# Reading the interface of a minibinder to a putative phage metallopeptidase

The starting design is a helical, 93-residue minibinder that lies across strands, loops and a short helix of its target, a putative phage metallopeptidase domain-containing protein from Thermoproteota.

Target sequence: MKYRRDQRLEEAIHLLIDALGLDYIDKGRVYAAWSTGSTTRAYARIWGLPSPFARLGLCKPMYVIELVSENFRELSCRERISVLVHELLHIPRSFSGGLRNHGEWSRWHNIRGLLARIPRDVAERVCRLLEESTEPQP

Starting design: QRFFNLEMMFDPELRREIEELARRVRRLIRALKRHNASPAALSFARLELEFVLATLDPAYTQADLRAIYNEMLGQPNLPRIYREILAIARAEQ

Co-folded model of the target and the binder:
Amino acid sequence: MKYRRDQRLEEAIHLLIDALGLDYIDKGRVYAAWSTGSTTRAYARIWGLPSPFARLGLCKPMYVIELVSENFRELSCRERISVLVHELLHIPRSFSGGLRNHGEWSRWHNIRGLLARIPRDVAERVCRLLEESTEPQP
Amino acid sequence: QRFFNLEMMFDPELRREIEELARRVRRLIRALKRHNASPAALSFARLELEFVLATLDPAYTQADLRAIYNEMLGQPNLPRIYREILAIARAEQ
Repeated sequence: MKYRRDQRLEEAIHLLIDALGLDYIDKGRVYAAWSTGSTTRAYARIWGLPSPFARLGLCKPMYVIELVSENFRELSCRERISVLVHELLHIPRSFSGGLRNHGEWSRWHNIRGLLARIPRDVAERVCRLLEESTEPQP
Repeated sequence: QRFFNLEMMFDPELRREIEELARRVRRLIRALKRHNASPAALSFARLELEFVLATLDPAYTQADLRAIYNEMLGQPNLPRIYREILAIARAEQ
């Protein structure tokens, strides 16, 4: 497995967080990378570093959103945005470094309603950033 | 649940963040000892250190990480452990 962190990918994710009003997400602690060499069927995966001390304010949790190159590149822009929003919803309101399952976040978020709230110009910019990020930065 | 592991340490910034967290937990353990913290608080903090260090160790699987995490969260009287740790952390400032 090889990973490539990409600033354009992180910017695209930050734009989605802002557009969707996910203000409990600390953007400075959410990272993103392309993966290559995976055998998974997933399009993306989210990884967390939970710490029970985060509830106490003694440390800072973090997350990495992995885009699986072999699968994610096959998606249309609309599908790519939907996948990324789905991964973001696994981040709990406590920002604990843990992940809430689909049943937990679906009680608080309607994903179709969230996707509809993304302005067209923001969605277009996200799509450009995601496409540009398929190539390494000079 | 997917926990950070050695594969996520491909980026030096991410690795440094985990190593810094380990240092903070070590400092907390020393403070807990100085303040004669309960065995439960010390055990909890040591499990946290084990969890953080396990994310840097290729021998630890996702199942291993989950087991340590679940042991931490399964401790009896967890709210009392949290209160004790927070009180000591504040006293150290």

Every structure here is a prediction, and every binding outcome is computed rather than measured.

The binder's opening loop runs beside target Trp47 and Gly48, and helix 1 rests near target Tyr3. Binder Asp11, Glu13 and Glu17 form salt bridges with target arginines. Helices 2 through 5 surround the target's largely nonpolar stretch from Leu49 to Cys59. Each round alters the parent sequence, meaning the best design so far.

## The opening loop and the nonpolar stretch

Round 1 combines F4L and L73M. Binder Phe4 touches target Trp47, Gly48, Leu49, Met62, Tyr63 and Val64, while binder Leu73, in helix 4, grazes target Pro52. Predicted affinity rises, and both substitutions are kept. Leu4 gives up target Tyr63 but adds a backbone hydrogen bond to Gly48, and Met73 remains marginal. The smaller leucine may let the two backbones settle together, though neither substitution is tested alone.

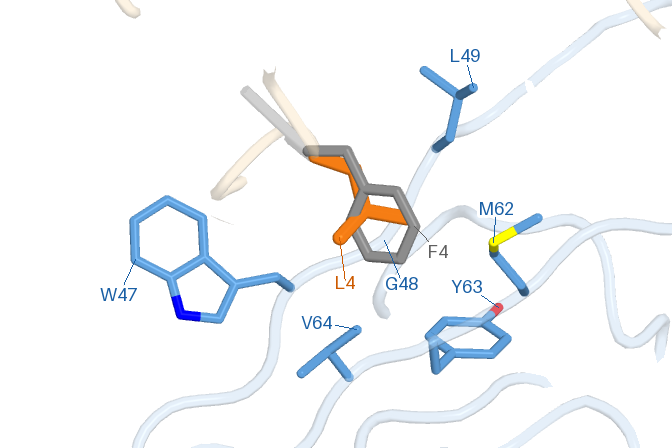
F4L beside target Trp47, Gly48, Leu49 and Met62 to Val64, with the old side chain gray, the new one orange and target residues blue. These views use one predicted model apiece and draw its polar contacts as dashes; some don't hold up in repeat predictions, and the text doesn't count them.

Round 2 makes I18L and L28F in helix 2, where Ile18 meets target Leu49 and Leu28 meets target Phe53. Predicted binding is about the same, so the parent sequence stays. Leu18 keeps its partner, and Phe28 reaches target Leu58 as well as Phe53. Both swaps preserve nonpolar character, which may be why little changes.

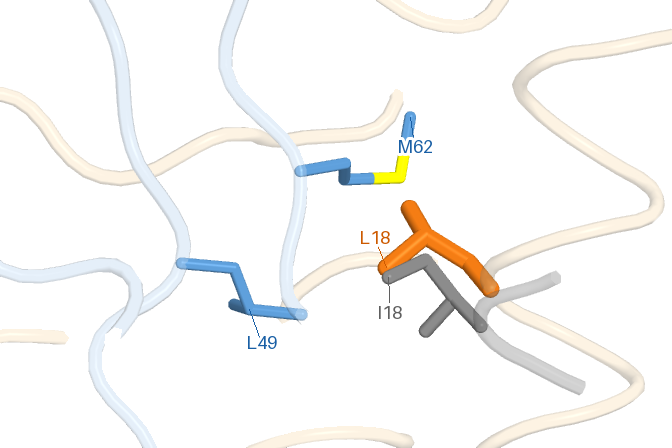
I18L with target Leu49 and Met62.

Round 3 tests E48M alone. Binder Glu48, in helix 3, hydrogen-bonds to target Ser51 and lies against Phe53. The variant outperforms the parent sequence in silico by a wide margin and replaces it. Met48 loses the hydrogen bond but nestles among target Phe53, Leu56 and Leu58. Stripping water from a carboxylate is costly, and a hydrogen bond probably cannot repay that cost in such oily surroundings. Methionine is flexible and fills the space without a charge.

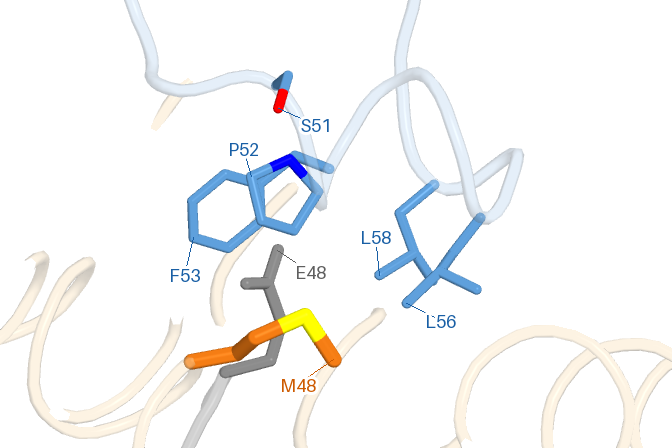
E48M among target Ser51, Pro52, Phe53, Leu56 and Leu58.

## Helices 2 and 4

Round 4 pairs E7D with L21K. Binder Glu7 touches target Tyr3, and binder Leu21 sits against target Phe53, Leu58 and Cys59. Predicted affinity falls sharply, and the pair is dropped. Asp7 still reaches target Tyr3, whereas Lys21 lies by target Leu49 and Cys59, close to positively charged Arg29. Repulsion and lost nonpolar contact at position 21 are the likely causes, although E7D may contribute.

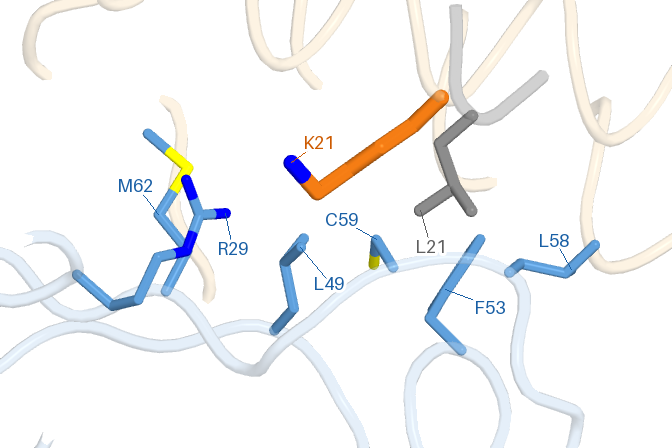
L21K with target Arg29, Leu49, Phe53, Leu58, Cys59 and Met62.

Round 5 replaces the same two residues, this time with E7I and L21V. The model finds this variant about as likely to bind as the parent sequence, which stays. Ile7 touches target Tyr3, and Val21 holds target Phe53 and Cys59 but not Leu58. Losing that leucine contact thus seems tolerable, which strengthens the suspicion that lysine's charge is the problem in round 4.

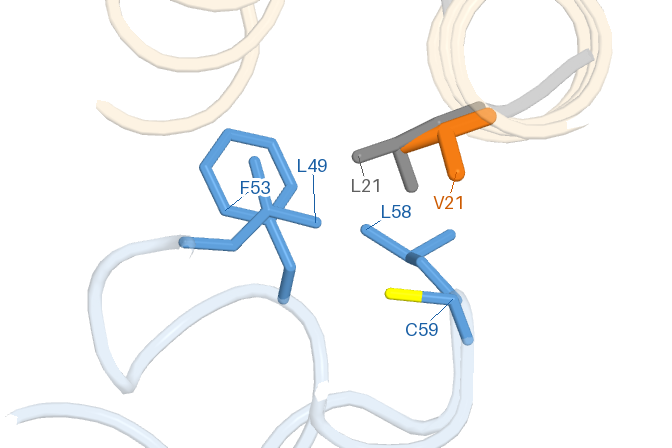
L21V with target Leu49, Phe53, Leu58 and Cys59.

Round 6 brings L28T and Y69F. Binder Leu28 now rests on target Leu58, and Tyr69, in helix 4, on target Pro50. Predicted affinity holds level, and neither is kept. Thr28 only brushes its partner, while Phe69 maintains the proline contact. Aromatic rings stack well on proline, so the tyrosine hydroxyl appears dispensable.

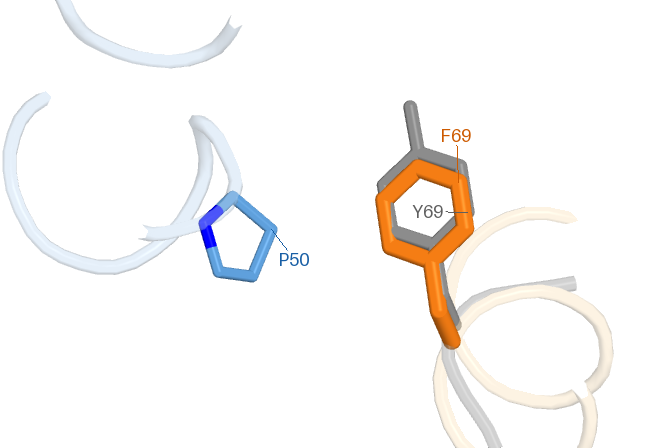
Y69F next to target Pro50.

In round 7, E17A replaces a helix 2 glutamate that forms a salt bridge with target Arg29 and touches Met62. The variant ties with the parent sequence in silico and is set aside. Ala17 retains the methionine contact, and binder Glu13 gains a hydrogen bond to target Tyr31. That may compensate, or the bridge may be worth little because water competes for both charges.

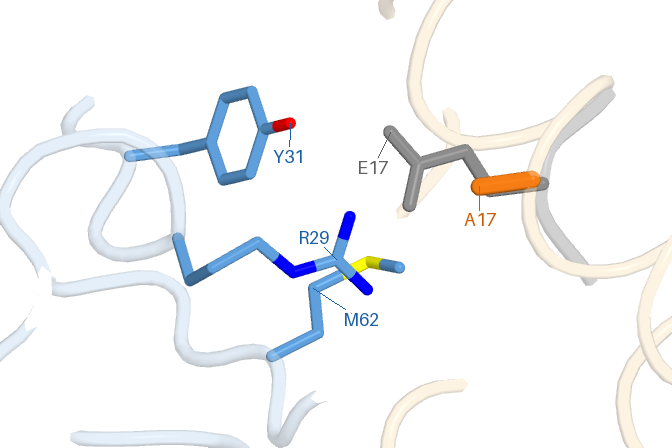
E17A with target Arg29, Tyr31 and Met62.

Round 8 tries M73Y at a helix 4 residue that has leaned on target Pro52 since round 3. Predicted binding hardly moves, so methionine stays. Tyr73 keeps that contact and adds a hydrogen bond to target Ser51. The new bond may merely replace one that each partner would otherwise make with water.

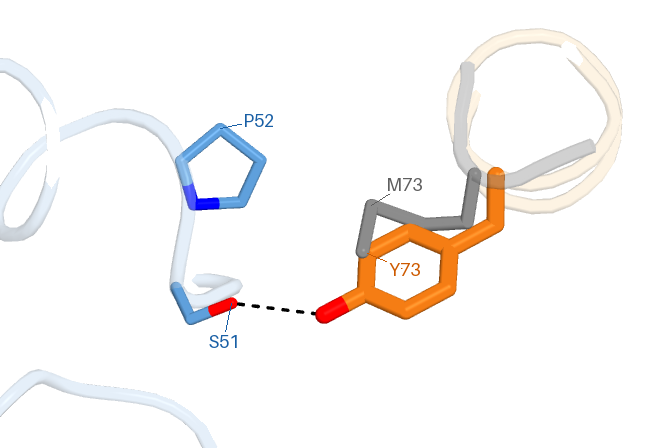
M73Y beside target Ser51 and Pro52.

## Helix 1 and the target's strands

Round 9 introduces R2F and M8Y. Binder Arg2 lies on target Trp47 and the like-charged Arg45, with a backbone hydrogen bond to Gly48, while binder Met8 touches target Tyr3 and Trp47. The complex is predicted to be about as stable as before, and the parent sequence stands. Phe2 keeps both side-chain contacts without the repulsion but loses the backbone bond, and Tyr8 only skims target Met1 and Tyr3. Gains and losses may cancel.

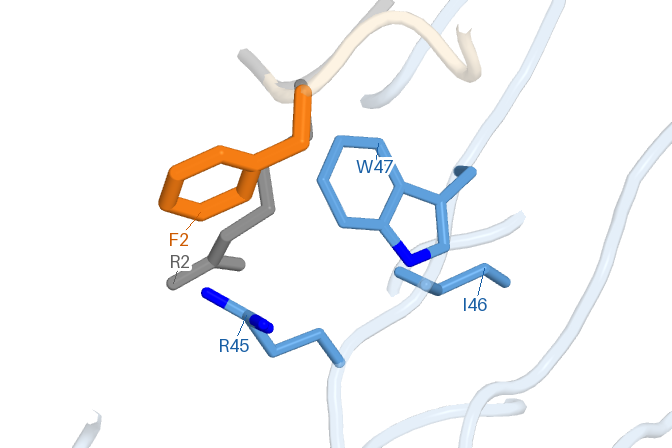
R2F with target Arg45, Ile46 and Trp47.

Round 10 makes L6S and F10Q in helix 1. Leu6 has no consistent partner, whereas Phe10 contacts target Tyr3, Ala33 and Val64. The pair is predicted to stabilize the complex and joins the parent sequence. Neither new residue keeps in touch with the target, so their own contacts do not explain the result. Elsewhere, binder Leu14, Leu21 and Phe44 pick up target Arg5, Leu49 and Leu56, respectively, perhaps reflecting a small shift in how the binder sits.

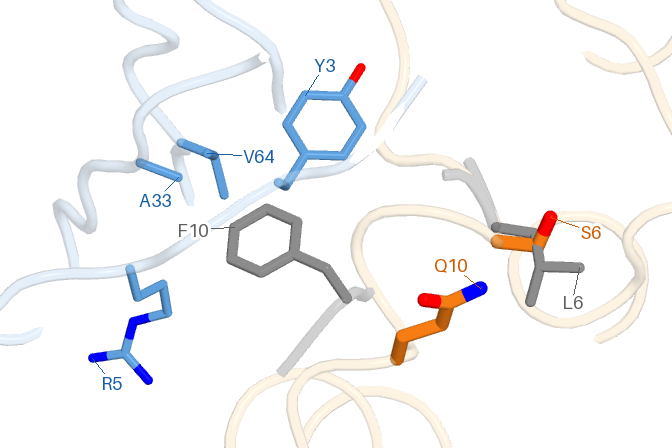
F10Q and L6S with target Tyr3, Arg5, Ala33 and Val64.

## The target's short helix and the arginines

Round 11 couples N5Y with Y82M. Binder Asn5 lightly touches target Tyr3 and Trp47, and Tyr82, in helix 5, lies against target Arg55 and Leu56. Predicted affinity is essentially unchanged, and neither is adopted. Tyr5 engages both its neighbors more fully and hydrogen-bonds to target Tyr3, while Met82 adds target Pro52. Binder Phe44 loses target Leu56, possibly offsetting these additions.

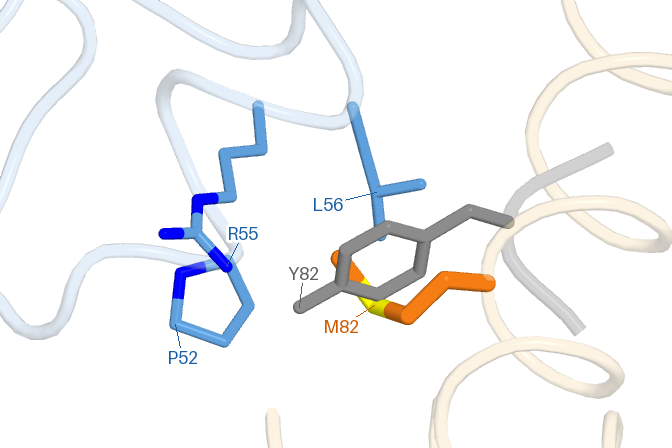
Y82M with target Pro52, Arg55 and Leu56.

Round 12 tests F44I and Y82F. Phe44, in helix 3, covers target Pro52 and Leu56, sharing the latter with binder Tyr82. The variant matches the parent sequence in silico and is not kept. Ile44 has no lasting contact, but Phe82 keeps the tyrosine's partners, and binder Met48, Met72 and Phe82 all reach target Pro52. These neighbors may cover for the missing ring.

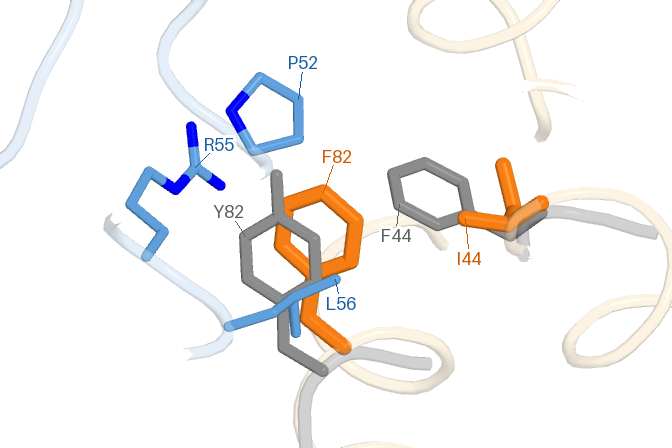
Y82F and F44I around target Pro52, Arg55 and Leu56.

Round 13 applies R2Y and E17Q to the binder arginine beside target Arg45 and Trp47 and the glutamate paired with target Arg29. By the model, binding is about equally likely, so the parent sequence remains. Tyr2 preserves the side-chain contacts and backbone bond, Gln17 hydrogen-bonds to target Arg29, and binder Glu13 loses its bridge to target Arg5. As in round 7, a charge at binder position 17 seems optional.

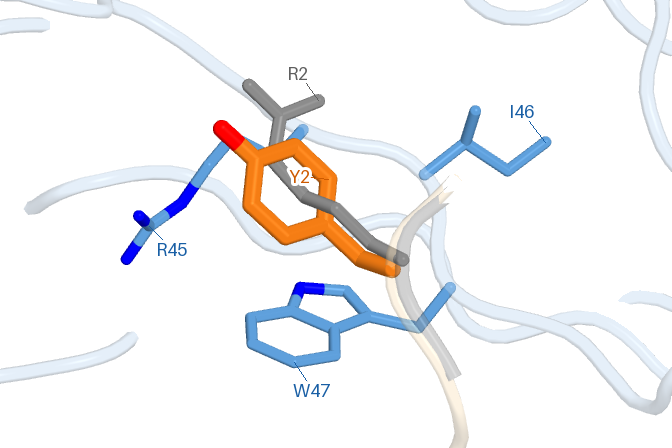
R2Y beside target Arg45, Ile46 and Trp47.

## Helices 2 and 3 and the strand edge

Round 14 joins R24E and F51V. Binder Arg24 touches target Leu58 and hydrogen-bonds to its backbone, while Phe51, in helix 3, meets target Pro50 and Phe53. Predicted binding stays comparable, and neither carries forward. Glu24 loses the bond and most of the contact, but Val51 keeps both partners. The bond appears expendable, and a smaller nonpolar residue may suffice at binder position 51.

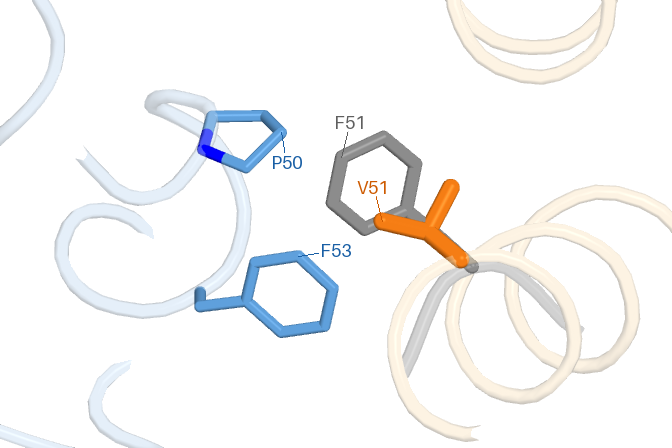
F51V with target Pro50 and Phe53.

Round 15 uses R2H and M8F. Binder Arg2 still lies along target Arg45 and Trp47, and Met8 now contacts target Tyr3, Trp47 and Val64. There is no appreciable change in predicted affinity, and the parent sequence is retained. His2 and Phe8 reproduce the old contacts, including the backbone bond to target Gly48. Since no variant replacing Arg2 pulls ahead, its repulsion probably costs little.

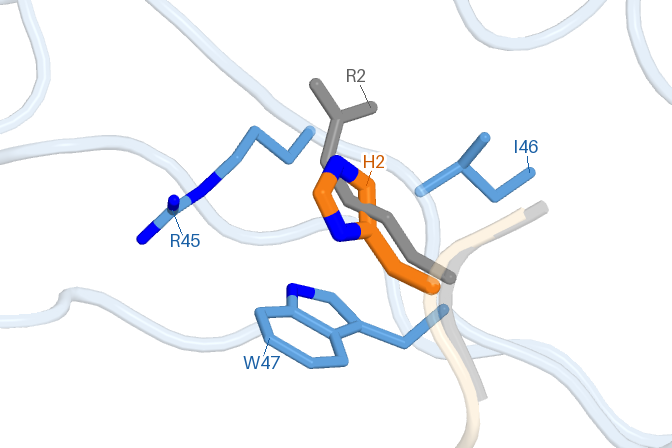
R2H alongside target Arg45, Ile46 and Trp47.

Round 16 places M48D and F51I in helix 3. Met48 contacts target Phe53, Leu56 and Leu58, and Phe51 contacts target Pro50 and Phe53. The variant underperforms in silico and is discarded. Asp48 reaches only target Phe53, Ile51 just grazes target Leu49, and binder Ile18 and Leu21 lose contacts too. A carboxylate in the nonpolar patch is the likely cause, consistent with round 3, though the effect of F51I cannot be separated.

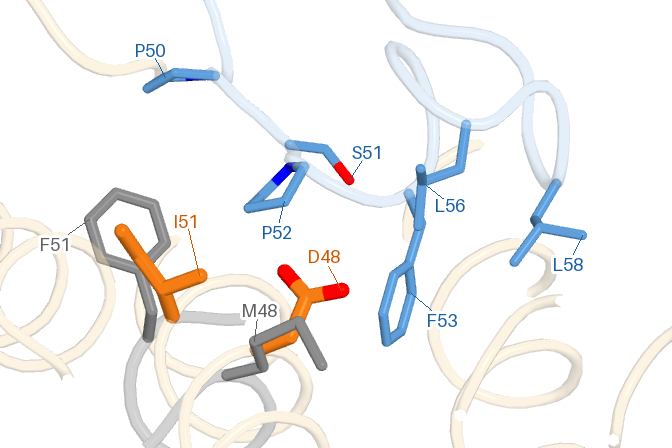
M48D and F51I with target Pro50 to Phe53, Leu56 and Leu58.

Round 17 makes V25M and L28S in helix 2, where Val25 touches target Phe53 and Leu28 touches target Leu58. Predicted binding is much the same, leaving the parent sequence in place. Met25 spans both target residues, while Ser28 makes only glancing contact and binder Met48 trades target Leu58 for Pro52. The patch seems to be shared out differently without being better covered.

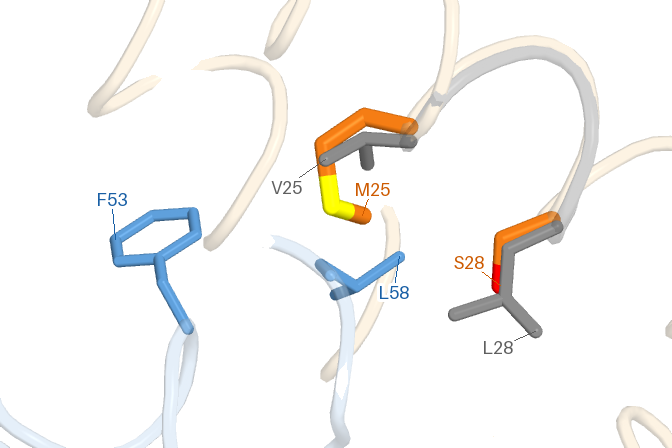
V25M and L28S beside target Phe53 and Leu58.

## The whole interface

The best design overall is the round 10 variant, carrying F4L, L6S, F10Q, E48M and L73M. Its predicted binding is far stronger than the starting design's, and its interface is modelled with confidence.

Final sequence: QRFLNSEMMQDPELRREIEELARRVRRLIRALKRHNASPAALSFARLMLEFVLATLDPAYTQADLRAIYNEMMGQPNLPRIYREILAIARAEQ

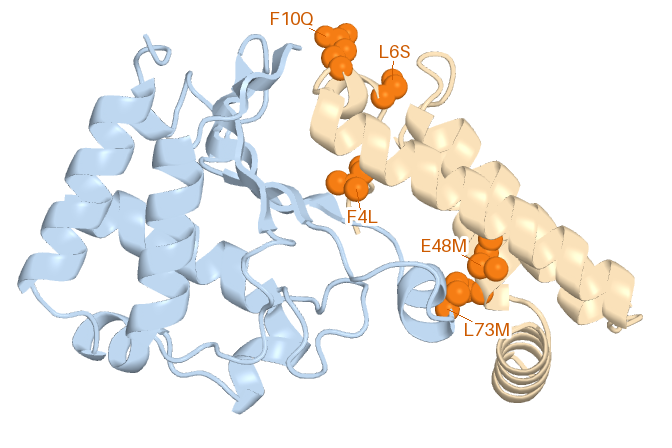
The final complex, with the target pale blue, the binder pale orange and side chains that differ from the start as orange spheres.

Above all, the predictions favor nonpolar cover for target Phe53, Leu56 and Leu58. Methionine at binder position 48 has the clearest support, alongside an aliphatic residue such as leucine or valine at 21. Hydrophobic residues at binder positions 51, 69 and 82 complete the surface over target Pro50 and the short helix, with some freedom of shape.

Along the strands, the favored designs have leucine at binder position 4, with its backbone bonded to target Gly48, and polar residues at 6 and 10, although all three come from paired substitutions. Binder positions 2, 17 and 28 tolerate varied side chains, and extra side-chain hydrogen bonds from 5 or 73 bring no evident predicted gain. What the predictions chiefly disfavor is charge against the nonpolar patch: an acid at binder position 48 and, most likely, a lysine at 21 near target Arg29.